Target, an integrase from Methylovulum: MSILADEIRRLAHRYVRKGGKAHRRKQVQKLLLFVAWVETQEPVGHPARLGKRHVIGFWRAHDGLSDKTRYGYWLALCVLWGWLDKPGKPPRPFLRG

Starting antibody Fv: VH: QVQLQESGAEVMKPGASVKISCKATGYDDIFLSAEWVKQRPGHGLEWIGEIWEALGKAYYNEKFKGKATFTADTSSNTAYMQLSSLTSEDSAVYYCARWYGSDSYWGQGTTLTVSS VL: DIELTQSPATLSVTPGDSVSLSCRASQSNSKYFHWYQQKSHESPRLLIKYISTLESGIPSRFSGSGSGTDFTLSINSVETEDFGMYFCQQRYKNTVTFGGGTKLEIK

The predicted pose of the binder on its target:
Amino acid sequence: MSILADEIRRLAHRYVRKGGKAHRRKQVQKLLLFVAWVETQEPVGHPARLGKRHVIGFWRAHDGLSDKTRYGYWLALCVLWGWLDKPGKPPRPFLRG
Amino acid sequence: QVQLQESGAEVMKPGASVKISCKATGYDDIFLSAEWVKQRPGHGLEWIGEIWEALGKAYYNEKFKGKATFTADTSSNTAYMQLSSLTSEDSAVYYCARWYGSDSYWGQGTTLTVSS
Amino acid sequence: DIELTQSPATLSVTPGDSVSLSCRASQSNSKYFHWYQQKSHESPRLLIKYISTLESGIPSRFSGSGSGTDFTLSINSVETEDFGMYFCQQRYKNTVTFGGGTKLEIK
């Protein structure tokens, strides 16, 4: 159960309607999983309160995902950073290969 | 319309194992996790744990570690719970539940009877 | 570990009465507090999420309130379809706990 997932779906509404729709839906699914998982670790009331420490925590907790998969999550997080007007880019995952 | 269909009722002997399934149909997006809940007659609801299949993570209530094991098959949208070393204390109704954002969906329940 | 204590264990009421069900958490500060209804021979149904938000399709006679460790489910003018069990639930980190339940029954 996730309030943040509801908020992400609302932010993503226009994004998934444009060209590349299947790819963009998959990116939004990664964001839904990320925010819902973060929400199980600590109360985060709004996506604007997501920060670098939450992304780092996600990488550490999911180091069993492949390098390709984690890179896909990172690309989706870059989209989220843009929606939230955050400076720079989210922390990159530690890639092993 | 989203539906969670659990496998049918089971009657088992003590010491056996059973695997309960929960198939999701009627949706076009991702569920976040699948959860399992136990309800014994005359008792309340007990959370067994949850599986985050896409993230490769399962979380168990400490009471059920070693008793319950979660797996899932993404190609069929089916979550599974195996219960091992069955005793009469495992006789209960077992529910699966799934979340779509803040919305919840529940299976119909699977009745397990363990008797000698 | 969080414990949820519901009281009373049973409420006997006449249709049209207004009632309040109590749930007390052993630890405070969770927005992830929910109420479920379970009628005889049915799966649980989410009534109220995040303390006070009604789930879609739930009648407005149901309301939730509370903060810290003390939470209340209120039913204004109980209807015959409202009889059954009511459970509170709290989610904290990777743990979910249910209360013991309150039975709402006809007097």

The site is a largely helical surface running from Gln29 to Gln41, flanked by the target's N-terminal residues and Arg9, and by a patch around Phe58, His62 and Tyr73. In the starting model, the heavy chain (HC) covers the helical face, while its CDR-H3 and the light chain (LC) meet the N-terminus. The LC also reaches Glu39 to Pro43.

Antibody residues and substitutions carry HC or LC and are numbered sequentially along each chain; unprefixed residues are the target's. Every structure and outcome here comes from computation, with no assay behind it.

## Mutant 1: HC Tyr59Lys

HC Tyr59, in CDR-H2, hydrogen-bonds to Trp37. With lysine in its place, predicted affinity is lower than for the starting design. The antibody sits differently, and the lysine only grazes Met1. A flexible cation is probably a poor replacement for a rigid ring that holds its hydroxyl beside the tryptophan.

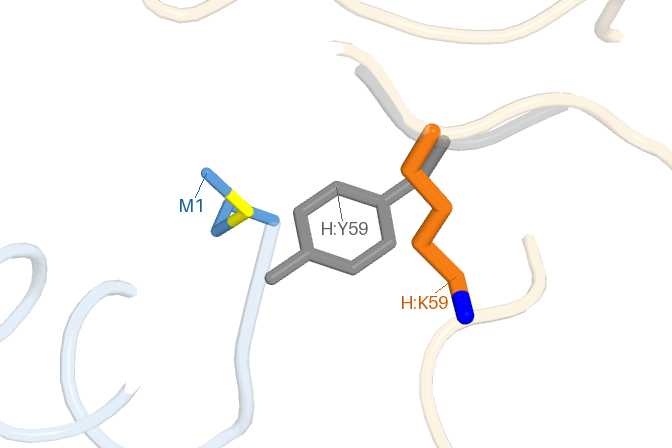
HC Tyr59Lys near Met1, with the old binder laid onto the new pose; in close-ups the old side chain is gray, the new one orange and target residues blue. In every panel, a dashed line is a polar contact in that particular model; the description keeps to bonds found in a majority of the models.

## Mutant 2: HC Trp99Val

HC Trp99, in CDR-H3, rests against Met1. The calculation favors valine, and this mutant becomes the running best. Valine keeps the Met1 contact, and the HC Tyr100 backbone gains a hydrogen bond to Arg9, although HC Trp52 lets go of Leu33. A smaller hydrophobic group may give the loop room to settle.

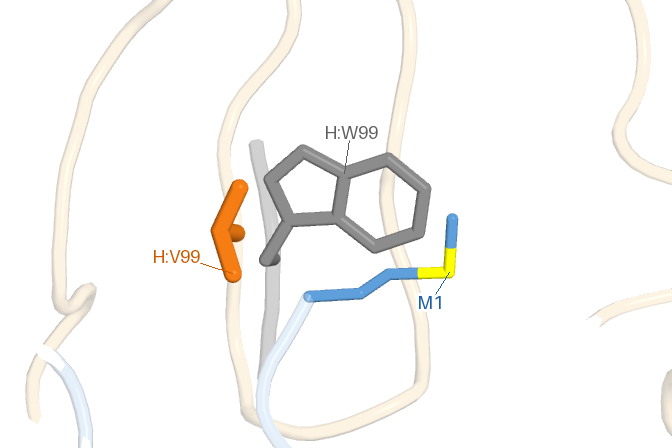
HC Trp99Val beside Met1.

## Mutant 3: HC Asp29Glu

In the running best, HC Asp29 of CDR-H1 forms a salt bridge with Arg9 and a hydrogen bond to Gln29. The longer acid is disfavored. It retains the salt bridge but loses Gln29, and among other shifts HC Ile30 leaves Leu33 and CDR-H3 loses hydrogen bonds to Arg9 and Ser2. Since the charge is unchanged, length is the likely problem.

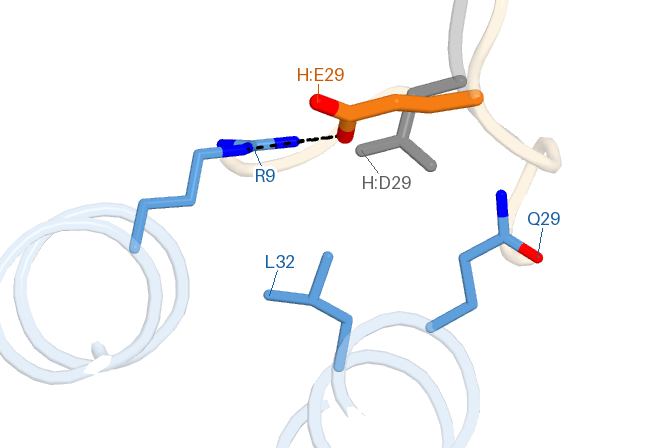
HC Asp29Glu with Arg9, Gln29 and Leu32.

## Mutant 4: HC Ala54Leu + LC Ser30Glu

HC Ala54, in CDR-H2, touches Leu33, and LC Ser30, in CDR-L1, touches Pro43. Predicted affinity is essentially unchanged, so the pair is not kept. Both new residues meet the same partners as before, and small gains elsewhere, including HC Leu55 reaching Leu33, bring no net benefit.

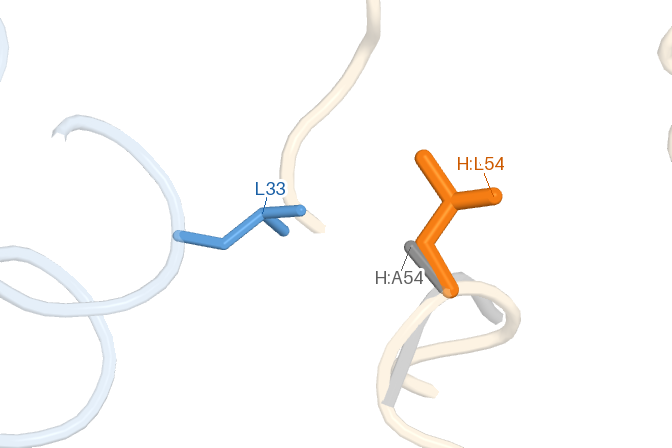
HC Ala54Leu beside Leu33.

## Mutant 5: HC Asp103Arg

HC Asp103, in CDR-H3, only brushes Met1. Reversing its charge makes no appreciable difference to the calculation, and aspartate stays. The arginine finds no lasting partner on the target, which suggests that this position lies outside the working interface.

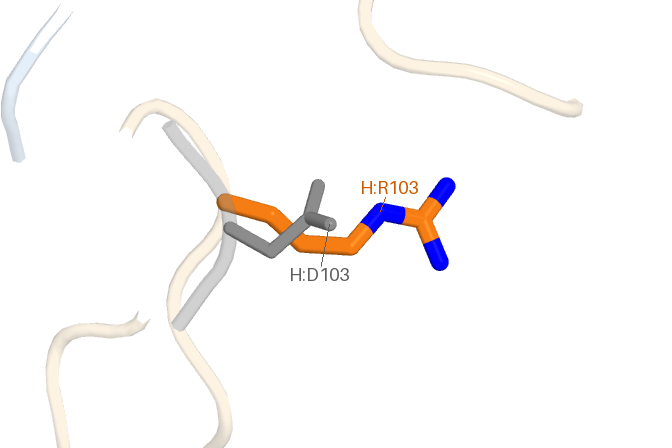
HC Asp103Arg, with no target residue close enough to draw.

## Mutant 6: HC Leu55Gly

HC Leu55, in CDR-H2, nestles against Trp37, Phe58, His62 and Tyr73. Predicted affinity is far lower with glycine. A backbone hydrogen bond to Gly64 replaces that packing, while HC Ile30 loses Leu33 and HC Leu32 loses Ala36. The new bond apparently cannot make up for leaving an aromatic pocket empty.

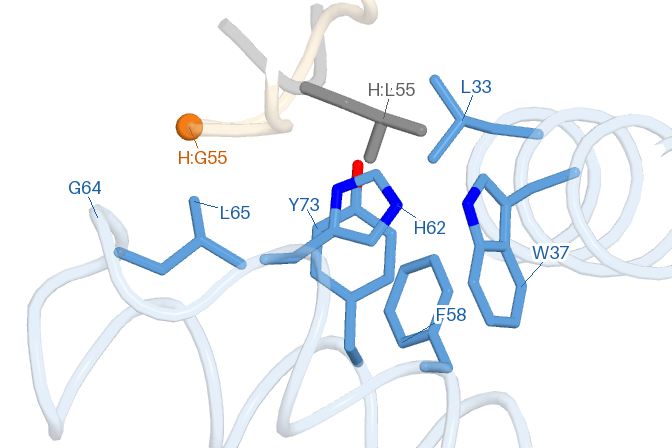
HC Leu55Gly with Trp37, Phe58, His62, Gly64, Tyr73 and nearby residues.

## Mutant 7: HC Tyr100Ser

HC Tyr100, in CDR-H3, lies against Arg9 and hydrogen-bonds to it through the backbone. Serine is favored and joins HC Val99 in the running best. It makes only glancing contact with Asp6 and Arg9, while LC Lys93 gains a backbone hydrogen bond to Thr40. That bond also appears in mutants 4 and 5 without benefit, so the contacts do not explain the gain.

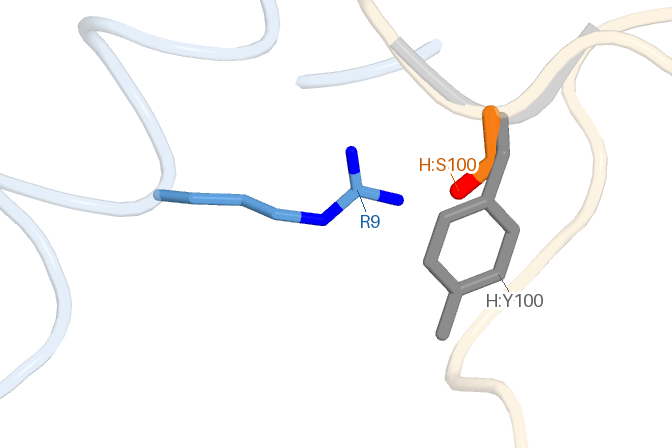
HC Tyr100Ser beside Arg9.

## Mutant 8: HC Gly101Val + HC Ser104Val

Both positions are in CDR-H3, where HC Gly101 pairs backbone to backbone with Ser2 and HC Ser104 has no stable target contact. Predicted affinity is higher, and both valines are carried forward.

HC Val101 preserves the Ser2 bond and adds packing against Ala5 and Leu32, while HC Val104 reaches Met1. The HC Ser100 backbone now bonds to Met1, HC Leu32 trades the target's Leu32 for Met1, and HC Trp52 regains Leu33. Better burial of nonpolar surface plausibly outweighs the loss of the hydrogen bonds from HC Ser102 to Asp6, though neither substitution can be credited alone.

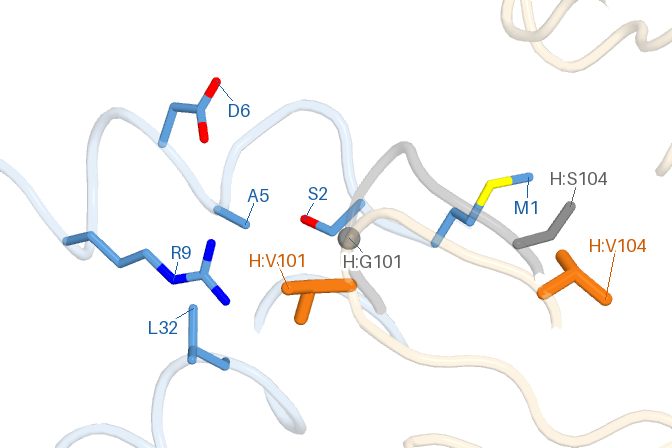
HC Gly101Val + HC Ser104Val with Met1, Ser2, Ala5, Asp6, Arg9 and Leu32.

## Mutant 9: HC Leu55Tyr

HC Leu55 still occupies the pocket formed by Trp37, Phe58, His62 and Tyr73. The calculation strongly disfavors tyrosine. The antibody adopts another pose, with the ring against Ala36, Trp37 and Thr40 and a hydrogen bond to His62. Taken with the glycine result, this suggests a pocket that needs filling but cannot take so large a ring.

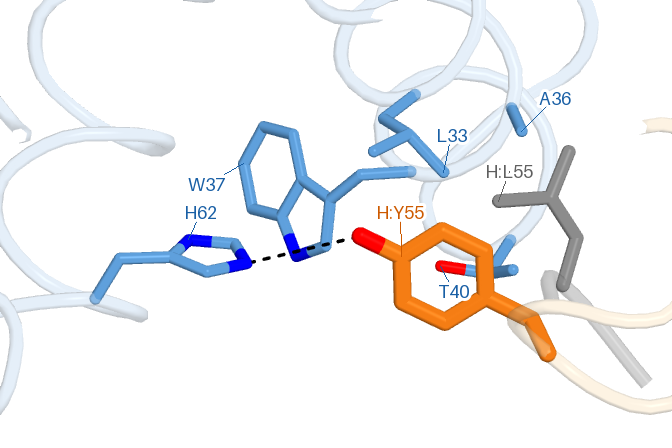
HC Leu55Tyr with Leu33, Ala36, Trp37, Thr40 and His62, the old binder laid onto the new pose.

## Mutant 10: LC Tyr32His

LC Tyr32, in CDR-L1, contacts Ile3 and Glu39 and hydrogen-bonds to the latter. Histidine leaves predicted affinity about level and is not adopted. It merely skims Met1, Ile3 and Glu39, so the tyrosine's contacts seem to contribute little.

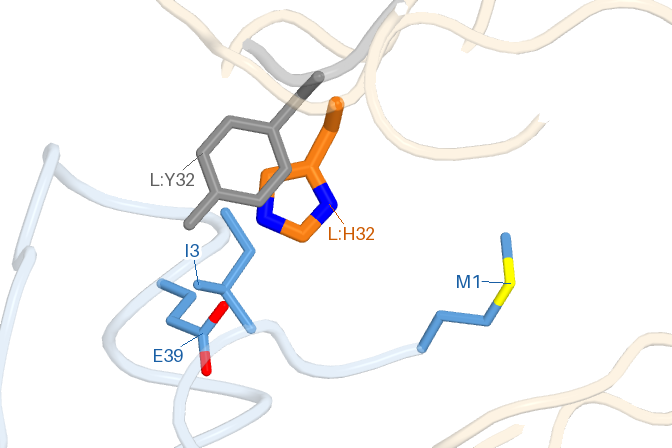
LC Tyr32His with Met1, Ile3 and Glu39.

## Mutant 11: HC Ile30Arg + HC Val104Gly

HC Ile30, in CDR-H1, sits against Gln29 and Leu33, and HC Val104 against Met1. This mutant is heavily disfavored. The arginine scarcely reaches Gln29, and the glycine has no steady contact. HC Asp29, HC Leu32 and HC Ala54 also lose Gln29, Met1 and Leu33, respectively. Each substitution removes nonpolar packing, so either or both could be responsible.

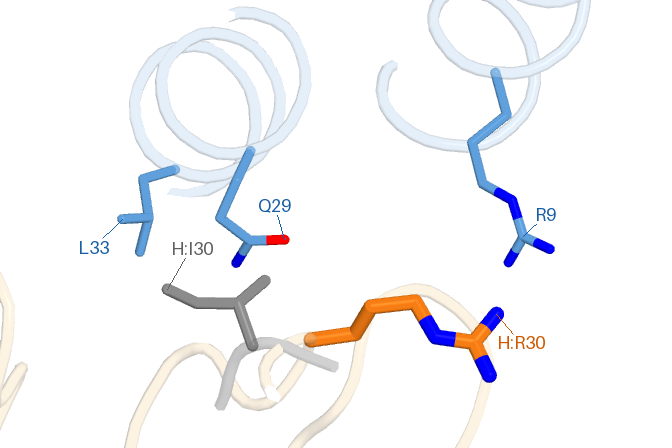
HC Ile30Arg with Arg9, Gln29 and Leu33.

## Mutant 12: HC Phe31Ile + HC Leu55Asp

HC Phe31, in CDR-H1, lightly touches Leu33, while HC Leu55 fills its aromatic pocket. Predicted affinity drops sharply. The pose changes, and neither new residue holds a target contact. The cost of burying a carboxylate makes the aspartate the likelier cause, but the pair is not separated.

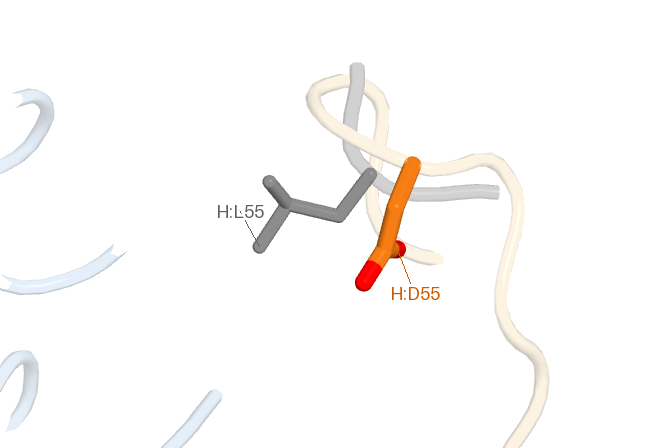
HC Leu55Asp, the old binder laid onto the new pose, with no target residue close enough to draw.

## Mutant 13: LC Tyr32Phe

This substitution removes the hydroxyl from LC Tyr32, which touches Ile3 and hydrogen-bonds to Glu39. The calculation is indifferent, and tyrosine remains. Phenylalanine still leans on Glu39, without the hydrogen bond or the Ile3 contact. As with histidine, the bond looks dispensable, perhaps because water serves the glutamate equally well.

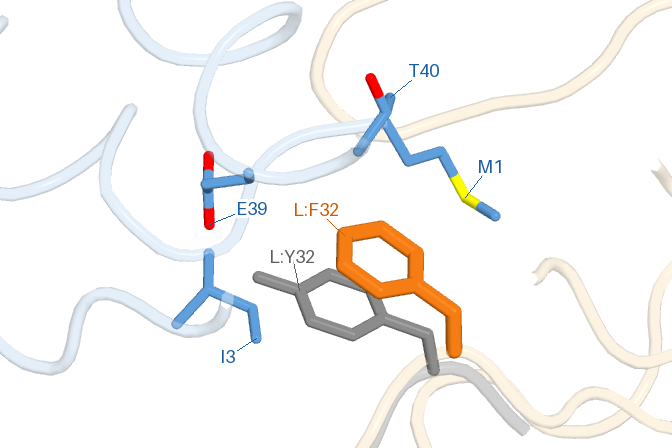
LC Tyr32Phe with Met1, Ile3, Glu39 and Thr40.

## Mutant 14: HC Phe31Tyr + HC Leu55Glu

HC Phe31, at the edge of Leu33, gains a hydroxyl, and HC Leu55, among the aromatic rings, becomes an acid. Predicted affinity is much lower. No reliable placement of the antibody emerges, so new contacts cannot be read. A charge in the pocket is again the suspect, although the HC Tyr31 change may contribute.

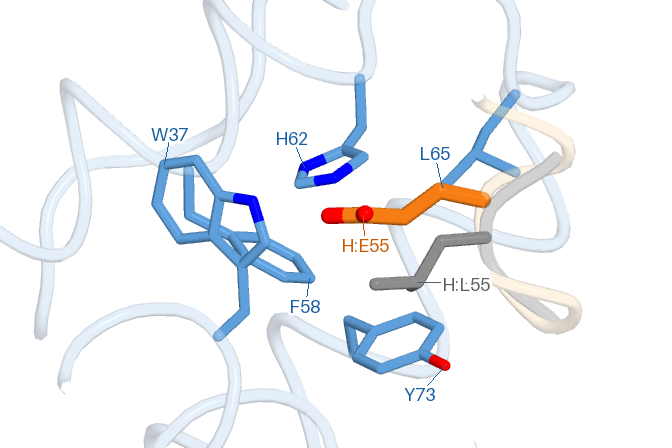
HC Leu55Glu laid onto the earlier design's pose, with Trp37, Phe58, His62, Leu65 and Tyr73.

## Mutant 15: HC Val104Phe + LC Tyr32His

HC Val104 contacts Met1, and LC Tyr32 contacts Ile3 and Glu39. The combination is strongly disfavored. Phenylalanine still meets Met1 and histidine again makes only faint contacts, but HC Asp29 loses Gln29 and HC Ala54 loses Leu33. Because LC Tyr32His alone is neutral on this background, the phenylalanine is the probable cause, perhaps by crowding the space around Met1.

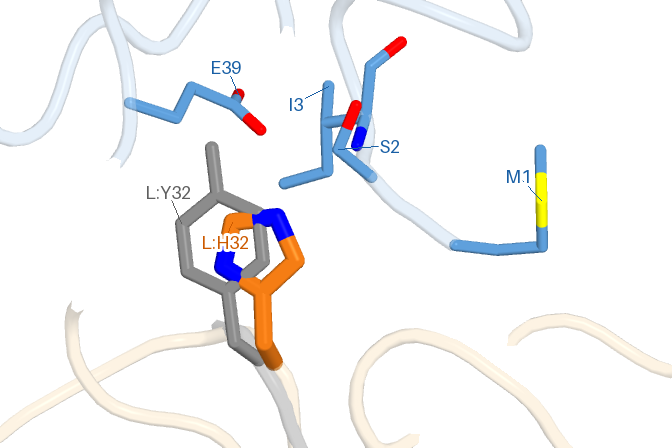
LC Tyr32His with Met1, Ser2, Ile3 and Glu39, the old binder laid onto the new pose.

## Mutant 16: LC Lys49Gln + LC Asn94Asp

LC Lys49, a framework residue, lies along Met1, and LC Asn94, in CDR-L3, hydrogen-bonds to Gln41. Predicted affinity is lower for this pair. In an altered pose, the glutamine bonds to Arg9 and the aspartate has no stable partner. Losing contacts at two separate parts of the site may loosen the LC, but the individual effects are unknown.

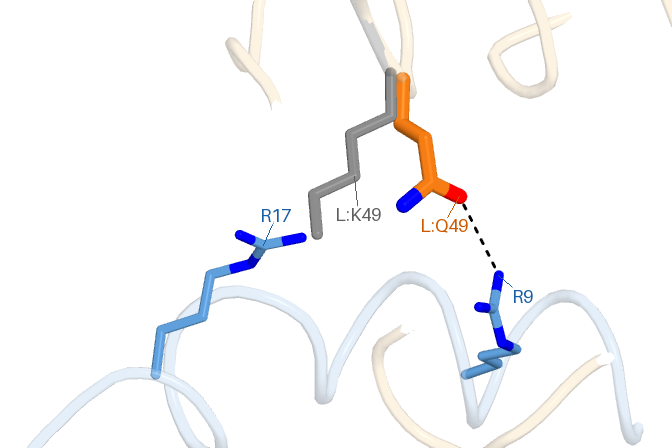
LC Lys49Gln with Arg9 and Arg17, the old binder laid onto the new pose.

## Mutant 17: HC Leu32Arg

HC Leu32, in CDR-H1, spans Met1, Leu33 and Ala36. Arginine is disfavored by a wide margin. The antibody shifts, leaving the new side chain without a settled contact. This nonpolar patch probably has neither room nor a countercharge for a long cation.

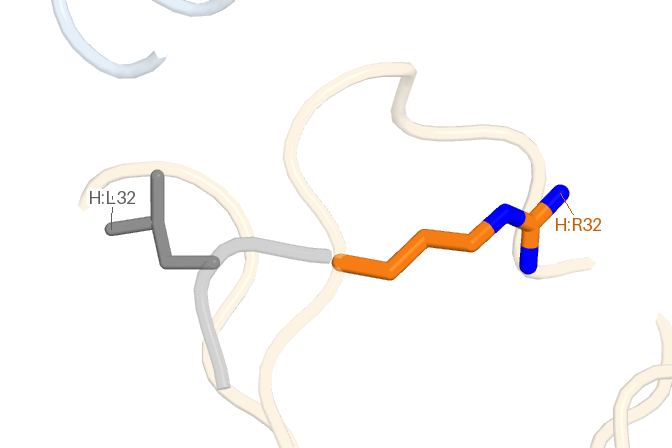
HC Leu32Arg, the old binder laid onto the new pose, with no target residue close enough to draw.

## Mutant 18: HC Leu32Phe + LC Arg91Trp

Aromatic rings replace HC Leu32, which touches Met1, Leu33 and Ala36, and LC Arg91, which lies against Thr40 from CDR-L3. Predicted affinity falls steeply, and the model finds no convincing pose. Crowding is plausible, but it cannot be assigned to either ring.

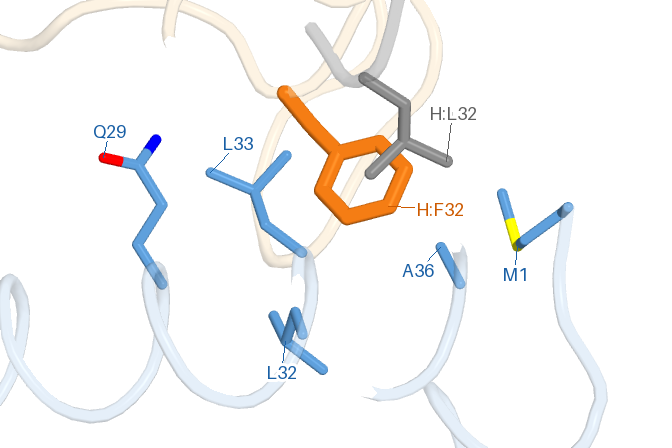
HC Leu32Phe with Met1, Gln29, Leu32, Leu33 and Ala36.

## The final design

The best design overall is mutant 8, which carries HC Trp99Val + HC Tyr100Ser + HC Gly101Val + HC Ser104Val, all in CDR-H3. Its predicted affinity is far higher than at the start, and its interface is modelled with confidence.

Final sequence: VH: QVQLQESGAEVMKPGASVKISCKATGYDDIFLSAEWVKQRPGHGLEWIGEIWEALGKAYYNEKFKGKATFTADTSSNTAYMQLSSLTSEDSAVYYCARVSVSDVYWGQGTTLTVSS VL: DIELTQSPATLSVTPGDSVSLSCRASQSNSKYFHWYQQKSHESPRLLIKYISTLESGIPSRFSGSGSGTDFTLSINSVETEDFGMYFCQQRYKNTVTFGGGTKLEIK

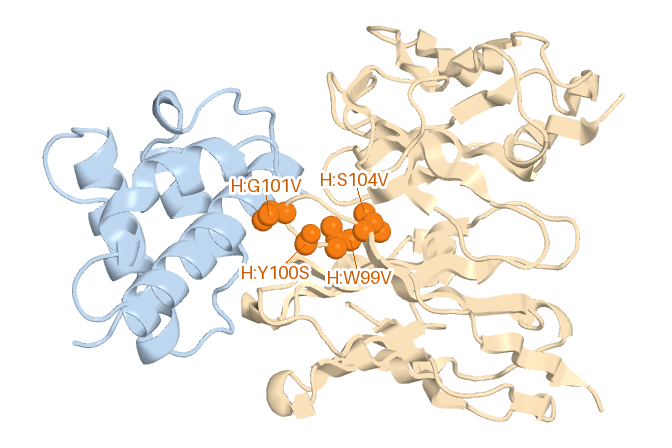
The final complex, target pale blue and binder pale orange, with side chains that differ from the start as orange spheres.

## What the target wants

The predictions favor medium-sized aliphatic side chains on the target's nonpolar patches. The clearest cases are HC Leu55 in the pocket of Trp37, Phe58, His62 and Tyr73, and HC Leu32 across Met1, Leu33 and Ala36. HC Ile30 and HC Trp52 complete the cover of the helical face, though neither is tested alone.

At the N-terminus, they favor a CDR-H3 with compact side chains: HC Val99 and HC Val104 against Met1, HC Val101 against Ala5 and Leu32, and HC Ser100, with backbone hydrogen bonds to Met1 and Ser2. Among polar contacts, they prefer the short HC Asp29 at Gln29 and HC Tyr59 at Trp37. HC Asp103 and LC Tyr32 tolerate the changes tried singly, without gain.

The calculations argue against emptying the HC Leu55 pocket, placing charge there or at HC Leu32, and putting large rings at HC Leu55 or, probably, HC Val104. On this surface they favor snug nonpolar packing over added bulk.